# Fitting a nanobody to a META domain

A tryptophan on a β-strand is the landmark of this site on a META domain-containing protein from Alphaproteobacteria. Around it lie arginines, small strand residues and loops bearing acidic side chains.

Target: MRLLLLIPALAILGYCKDETVTGHGGADVIWRLAAIDNVPFTADASLWFPEEGVIAGAAPCNRFTARQAAPYPWFHAEAITVGDAACPQLEAEAQFLGTLADMTLVEVIGPVMILSTETGREMVFQAGK

Starting nanobody: QVQLQESGGGLVQAGGSLRLSCAASGSKFRFYIMDWDRQAPGKQRELVATIEPNGNTNYADSVKGRFTISRDNAKNTVYLQMNSLKPEDTAVYYCNAERLGAGGESVQYWGQGTQVTVSS

This is the structural model for those sequences.
Amino acid sequence: MRLLLLIPALAILGYCKDETVTGHGGADVIWRLAAIDNVPFTADASLWFPEEGVIAGAAPCNRFTARQAAPYPWFHAEAITVGDAACPQLEAEAQFLGTLADMTLVEVIGPVMILSTETGREMVFQAGK
Amino acid sequence: QVQLQESGGGLVQAGGSLRLSCAASGSKFRFYIMDWDRQAPGKQRELVATIEPNGNTNYADSVKGRFTISRDNAKNTVYLQMNSLKPEDTAVYYCNAERLGAGGESVQYWGQGTQVTVSS
């Protein structure tokens, strides 16, 4: 009896699919915040997904990072780490990061990414240059 | 892993200009924070200029108005245009790529450096 075929299927499938937003159109783009709850966001805020499970970005005053492991279309920016530089836009930075921390859903539609909650809060990002 | 190769250094008279280039290997260049640092003999390495993935730049006070950092994501290349050079700009200039991780940690990759010498 030959058991030469006992190579585990897991060994043959050595690739893991990225189930996060990064694997669903979020990658390779700098996402610039355009609006929160349909109100234009005038300070400068952006984020990107440099690798699976990671958010990095530029809030109005500081760089920030977060963990994002929720499978698409779910979203959760966990363990947000932000610098402590003071600048005139700290209130806008607090709004940006605080709203981001509350988002539970993500949808990528071409050059637009929408974060939202079940209660109707919304952040709209546009693909940047 | 990322490999970085600087070029464009050399000897120049005070008041002159040089353009440094740093070619990066690997994917995901557009997400790296790219820096130029310099180190003069007997001194600590110091940050000269930074360009972020979103295009935001920052400069050391000693080079503001004279140096310009830029990036070309299609060519995986970052540049440092150095104008109005002074003898105190003499140093080895290093390219650095910084990738931020989820816990706020960073991974840095360094080039070999290129010598810039500014004569009086």
């Amino acid at each position: 009896m030959r058991l030469l075929l006992l190579i585990p299927a897991l060994a043959i499938l050595g690739y893991c699919k990225d189930e996060t937003v990064t694997g669903h159109g979020g990658a390779d783009v700098i996402w610039r915040l355009a609006a929160i709850d349909n109100v234009p966001f005038t300070a400068d805020a952006s984020l990107w997904f440099p690798e699976e499970g990671v958010i990095a970005g530029a809030a109005p005053c500081n760089r920030f990072t977060a963990r994002q492991a929720a499978p698409y279309p779910w979203f959760h920016a966990e363990a947000i780490t932000v610098g402590d530089a003071a600048c005139p836009q700290l209130e806008a930075e607090a709004q940006f990061l605080g709203t981001l921390a509350d988002m539970t859903l993500v949808e990528v539609i071409g050059p637009v990414m929408i974060l939202s909650t079940e209660t109707g809060r919304e952040m709209v990002f546009q693909a940047g240059k | 892993q990322v490999q970085l190769q600087e070029s464009g250094g050399g000897l120049v008279q005070a008041g002159g200009s040089l353009r440094l280039s740093c070619a990066a290997s690997g994917s995901k260049f557009r997400f790296y924070i790219m820096d130029w640092d310099r180190q003069a003999p007997g001194k600590q390495r110091e940050l000269v200029a930074t360009i972020e993935p979103n295009g935001n730049t920052n400069y050391a006070d000693s080079v503001k108005g004279r140096f310009t950092i830029s990036r070309d994501n299609a060519k995986n290349t970052v540049y440092l245009q150095m104008n109005s050079l002074k003898p105190e700009d003499t140093a080895v200039y290093y390219c650095n790529a910084e990738r931020l991780g989820a816990g706020g940690e960073s991974v840095q990759y360094w080039g070999q450096g290129t010598q810039v010498t500014v004569s009086s």

The structures and binding effects are all computed rather than measured, and they may be mistaken. Residues are numbered sequentially along each chain, not by an antibody scheme.

At the start, the binder's CDR1 and CDR2 loops meet the target's Trp48, while CDR3 runs along its Thr65. Each trial edits the best design so far and is compared with it.

## 1. What does N56R do in CDR2?

Predicted binding is stronger, and the edit is kept. Asn56 only grazes the target's Asp44, whereas arginine hydrogen-bonds to the backbone of the target's Ala59 and Pro60. Its length and hydrogen-bond donors probably suit this loop's carbonyls. The binder's Asn54 also settles against target Ser46, though Ala102 loses a backbone bond to target Thr65.

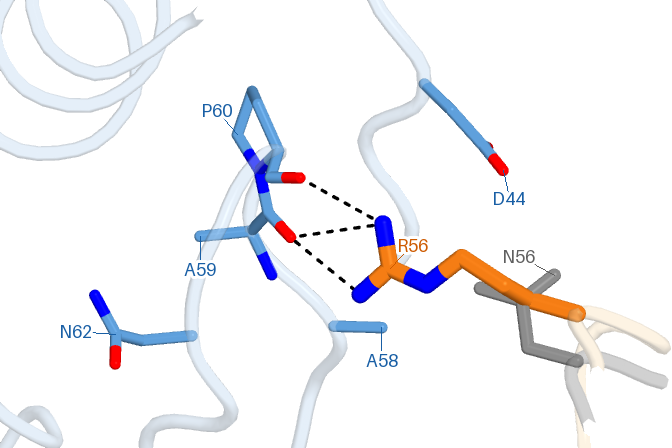
N56R near the target's Asp44, Ala59 and Pro60, with the old side chain gray, the new one orange and target residues blue. These views use one predicted model apiece and draw its polar contacts as dashes; the discussion ignores those that don't recur across predictions.

## 2. How does G103Y affect CDR3?

Computed binding holds about level, so the edit is not kept. Glycine skims the target's Thr65 and Thr81, while tyrosine rests against its Arg67. Aromatic rings often pair well with arginine, but this contact brings no clear benefit here.

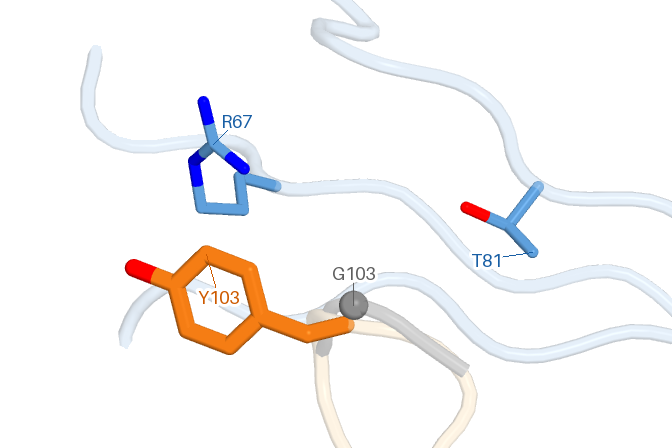
G103Y beside the target's Arg67 and Thr81.

## 3. What follows from K28Y, R56V and A102L together?

The modelled interaction gets much weaker, and all three are dropped. Beforehand, the binder's Lys28 brushes target Pro50, Arg56 bonds to the target's loop backbone, and Ala102 touches target Arg67. The variant cannot be placed reliably, so its contacts are unknown. Valine cannot make arginine's side-chain hydrogen bonds, but any of the edits could contribute.

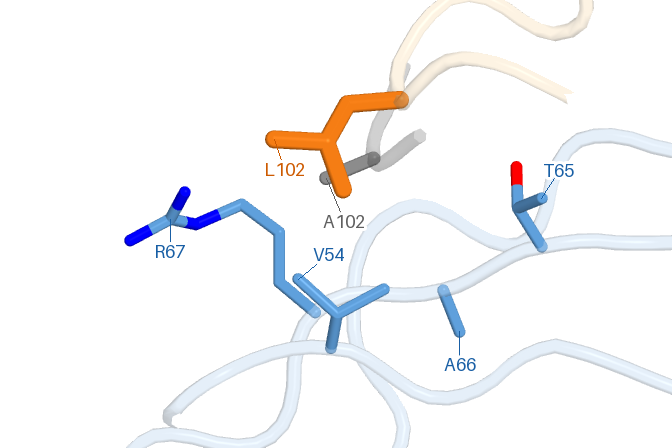
A102L with the target's Val54, Thr65 and Arg67.

## 4. What happens with G104N?

Predicted binding is essentially unchanged, and glycine stays. Asparagine gives up this CDR3 position's backbone hydrogen bond to the target's Thr65 and only just reaches its Thr81. That bond alone seems dispensable.

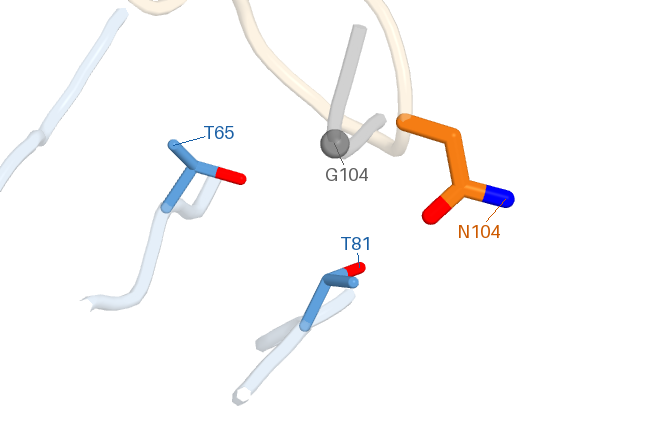
G104N near the target's Thr65 and Thr81.

## 5. How do N54T, L100Q and A102V fare?

Computed binding hardly moves, and none is carried forward. Thr54 trades hydrogen bonds with the target's Arg32 and Ser46 for contact with its Trp48. Gln100 keeps target Thr65 but loses Arg63, while Val102 adds target Val54 alongside Arg67. The binder's Arg30 and Arg99 also lose their hold on target Asp28 and Glu51, respectively. Gains and losses may be cancelling.

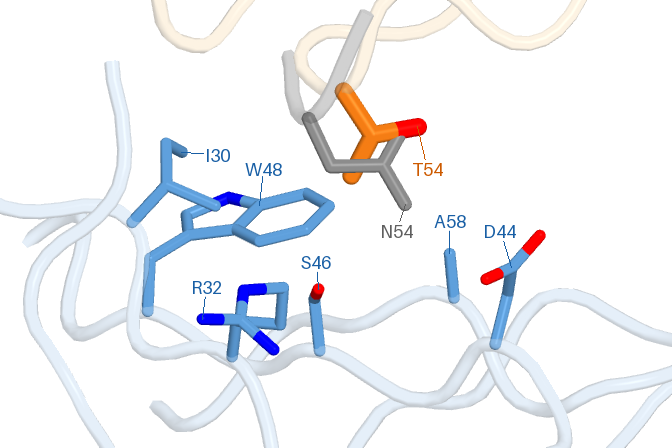
N54T among the target's Arg32, Ser46 and Trp48.

## 6. What is the effect of E52Q?

The modelled interaction stays about the same, so the edit is set aside. Neutral glutamine loses this CDR2 position's salt bridge to the target's Arg63. Meanwhile, the binder's Arg56 swaps its bond to target Pro60 for a salt bridge with target Asp44. Either that compensates, or the original bridge contributes little.

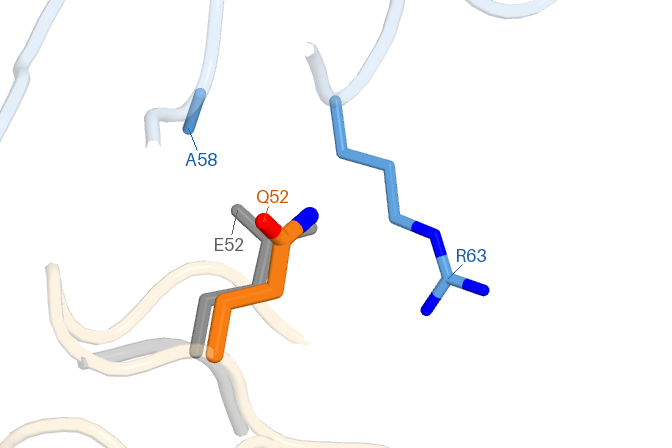
E52Q next to the target's Ala58 and Arg63.

## 7. What comes of F31T, G101L and E105G?

Predicted binding is weaker, and the set is dropped. In CDR1, Phe31 spans the target's Asp28, Ile30, Trp48 and Pro50. The smaller threonine keeps only the last two, though it adds a backbone bond to Trp48. Leu101 gains a backbone bond to target Thr65 as Gly104 loses one, and position 105 has no stable contact either way. Losing the broad ring is a plausible cause, but it is not tested alone.

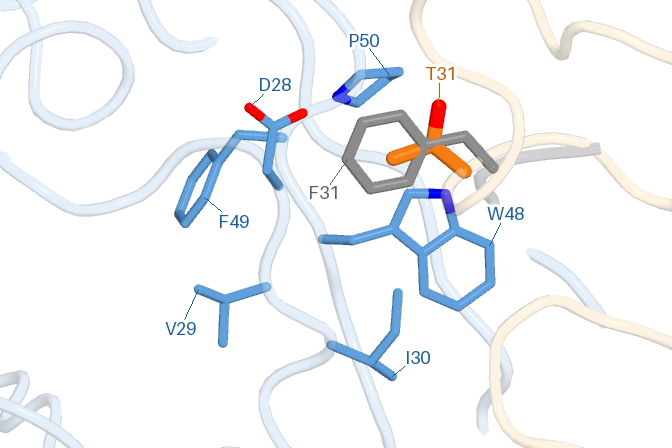
F31T with the target's Asp28, Ile30, Trp48 and Pro50.

## 8. What do P53F and A102I do as a pair?

Computed binding goes down sharply, and neither is kept. Before the edits, the binder's Pro53 lies against target Trp48 and Ala102 against target Arg67. Afterwards, no dependable binding arrangement emerges. The larger side chains may crowd the interface, or removing proline may loosen CDR2.

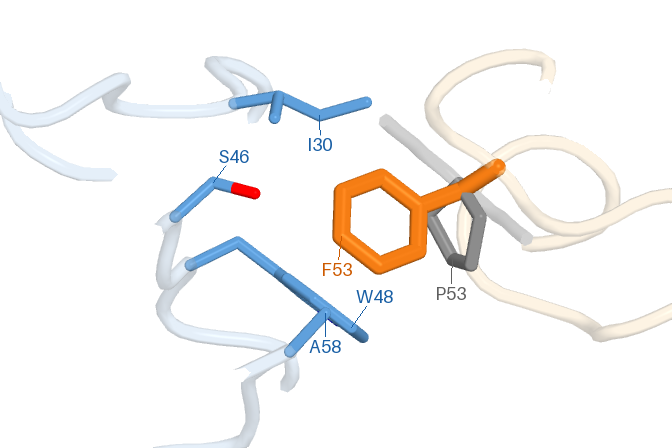
P53F near the target's Ile30, Ser46 and Trp48.

## 9. How does the design respond to N54D?

The modelled interaction gets stronger, and Asp54 is carried forward. Like asparagine, it hydrogen-bonds to the target's Ser46 and, through the backbone, to its Arg32. The new contacts arise elsewhere: the binder's Lys28 forms a salt bridge with target Asp28, and Arg56 engages target Asp44 and Ala58. A negative charge may suit the nearby target Arg32 or help orient the binder's Arg56.

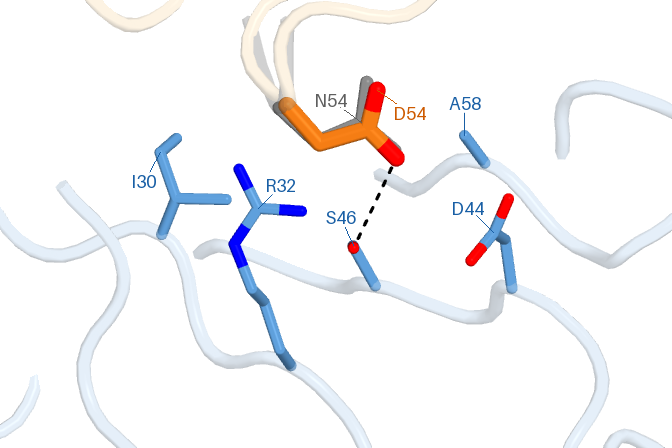
N54D beside the target's Arg32, Asp44 and Ser46.

## 10. What changes with G55A and A102P?

There is little change in predicted binding, and both are left behind. Position 55 only grazes the target's Arg32 as either residue, while Pro102 loosens alanine's contact with target Val54. These compact replacements appear to be tolerated.

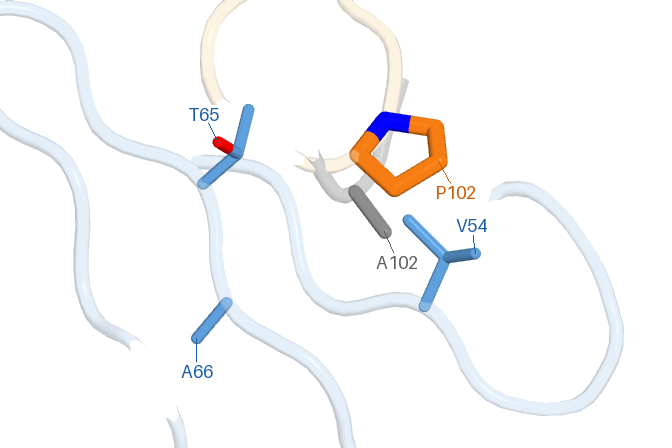
A102P near the target's Val54, Thr65 and Ala66.

## 11. What does L100N do in CDR3?

Computed binding goes down, so leucine stays. Leu100 covers the target's Ala56, Arg63 and Thr65, but asparagine reaches only Thr65. The binder's Ala102 also loses target Val54, and Gly104 loses its backbone bond. A short polar side chain probably covers this strand surface poorly. The longer glutamine was tolerated in trial 5, although other edits accompanied it.

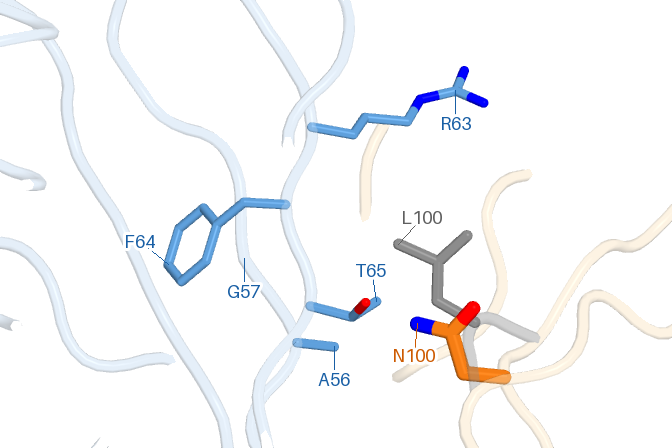
L100N with the target's Ala56, Arg63 and Thr65.

## 12. How do R30I and G101L work out?

Predicted binding is stronger, and both edits are kept. Ile30 leans on the target's Asp28, as arginine did. Leu101 makes a backbone hydrogen bond to target Thr65, which glycine was only brushing. Leucine is less flexible and may steady CDR3 along the strand. However, it also appeared in the weaker design of trial 7, and neither edit is tested alone.

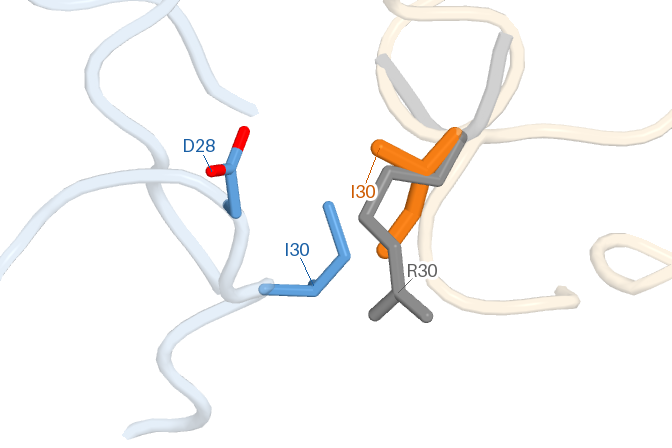
R30I beside the target's Asp28 and Ile30.

## 13. What results from I33A with R56Y?

The modelled interaction gets far weaker, and the pair is discarded. Ala33 scarcely reaches the target's Arg63, which isoleucine rested against. Tyr56 finds no lasting contact, forfeiting arginine's bonds to the backbone of target Ala58, Ala59 and Pro60. The binder's Pro53 also loses target Ile30, and Leu100 shifts from target Ala56 to Phe64. Losing the arginine's network probably matters, though the edits cannot be separated.

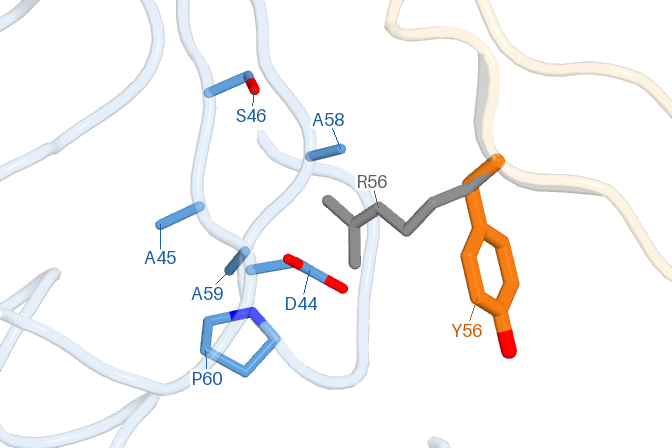
R56Y near the target's Asp44, Ala58, Ala59 and Pro60.

## 14. What do E52L, R99K and G103Y do together?

Computed binding goes up, and all three are carried forward. Leu52 gives up the salt bridge to target Arg63, and the binder's Leu100 also loses contact with that arginine. Lys99 forms a salt bridge with target Glu51, which Arg99 was only skimming. Tyr103 lies against target Arg67 and Ala79. The tyrosine alone made no clear difference in trial 2, so the gain may depend on its companions or on edits kept since.

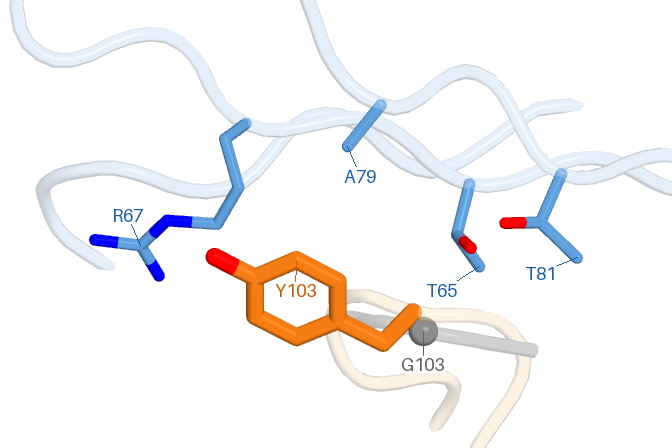
G103Y with the target's Arg67, Ala79 and Thr81.

## 15. What happens with I33W, L101H and A102Y?

Predicted binding is much weaker, and none is kept. Trp33 adds target Trp48 to its contact with Arg63, but His101 loses the backbone bond to target Thr65, and Tyr102 moves from target Arg67 to Val54. The binder's Lys99 loses its salt bridge, while Arg56 and Leu100 slip off target Ala58 and Ala56, respectively. The three rings may be too bulky to let the loops seat.

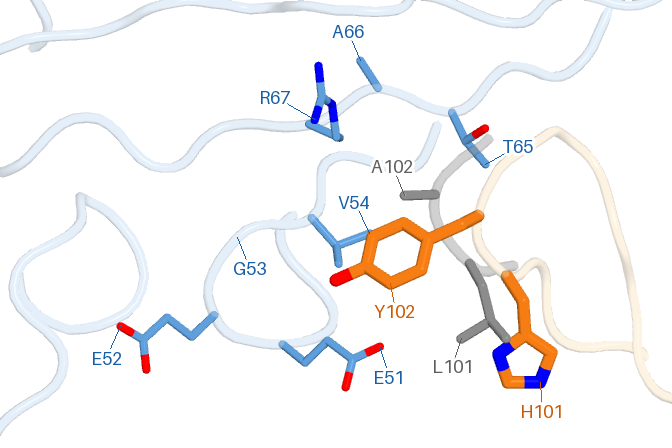
A102Y and L101H near the target's Glu51, Val54, Thr65 and Arg67.

## What does this target want from a binder?

The best design comes from trial 14 and carries R30I, E52L, N54D, N56R, R99K, G101L and G103Y. Its predicted binding is much stronger than that of the start, and its interface is modelled with confidence.

Final nanobody: QVQLQESGGGLVQAGGSLRLSCAASGSKFIFYIMDWDRQAPGKQRELVATILPDGRTNYADSVKGRFTISRDNAKNTVYLQMNSLKPEDTAVYYCNAEKLLAYGESVQYWGQGTQVTVSS

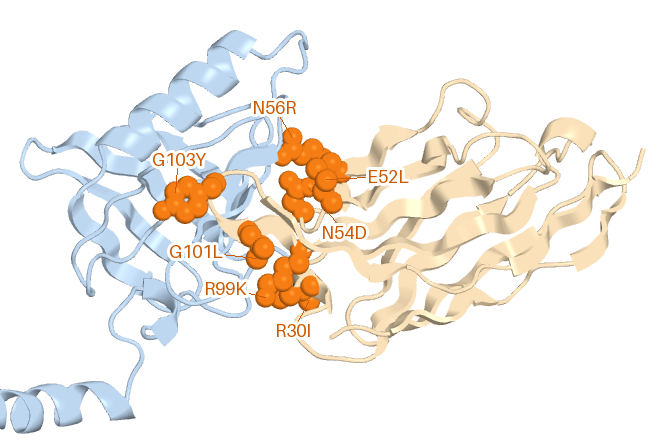
The whole final complex, with the target pale blue, the binder pale orange and side chains that differ from the start as orange spheres.

The clearest preferences in the predictions come from single edits. They favor arginine at binder position 56 to hydrogen-bond with the target backbone from Ala58 to Pro60, aspartate at 54 beside target Arg32 and Ser46, and hydrophobic leucine at 100 over target Ala56 and Thr65.

With less certainty, they favor keeping the binder's Phe31 and Pro53 against target Trp48 and Ile30, and Ile33 against target Arg63. In the best design, the binder's Lys28, Glu98 and Lys99 pair with the opposite charges of target Asp28, Arg63 and Glu51. Its CDR3 backbone bonds to target Thr65 at positions 101 and 104, with Tyr103 against target Arg67. Position 52 does not appear to need a charge.

The predictions disfavor asparagine at 100 and, judging from combined edits, shrinking Phe31 or replacing Arg56 with valine or tyrosine. Position 102 looks safest when compact: alanine, valine and proline are tolerated, whereas leucine, isoleucine and tyrosine appear only in designs with far weaker computed binding.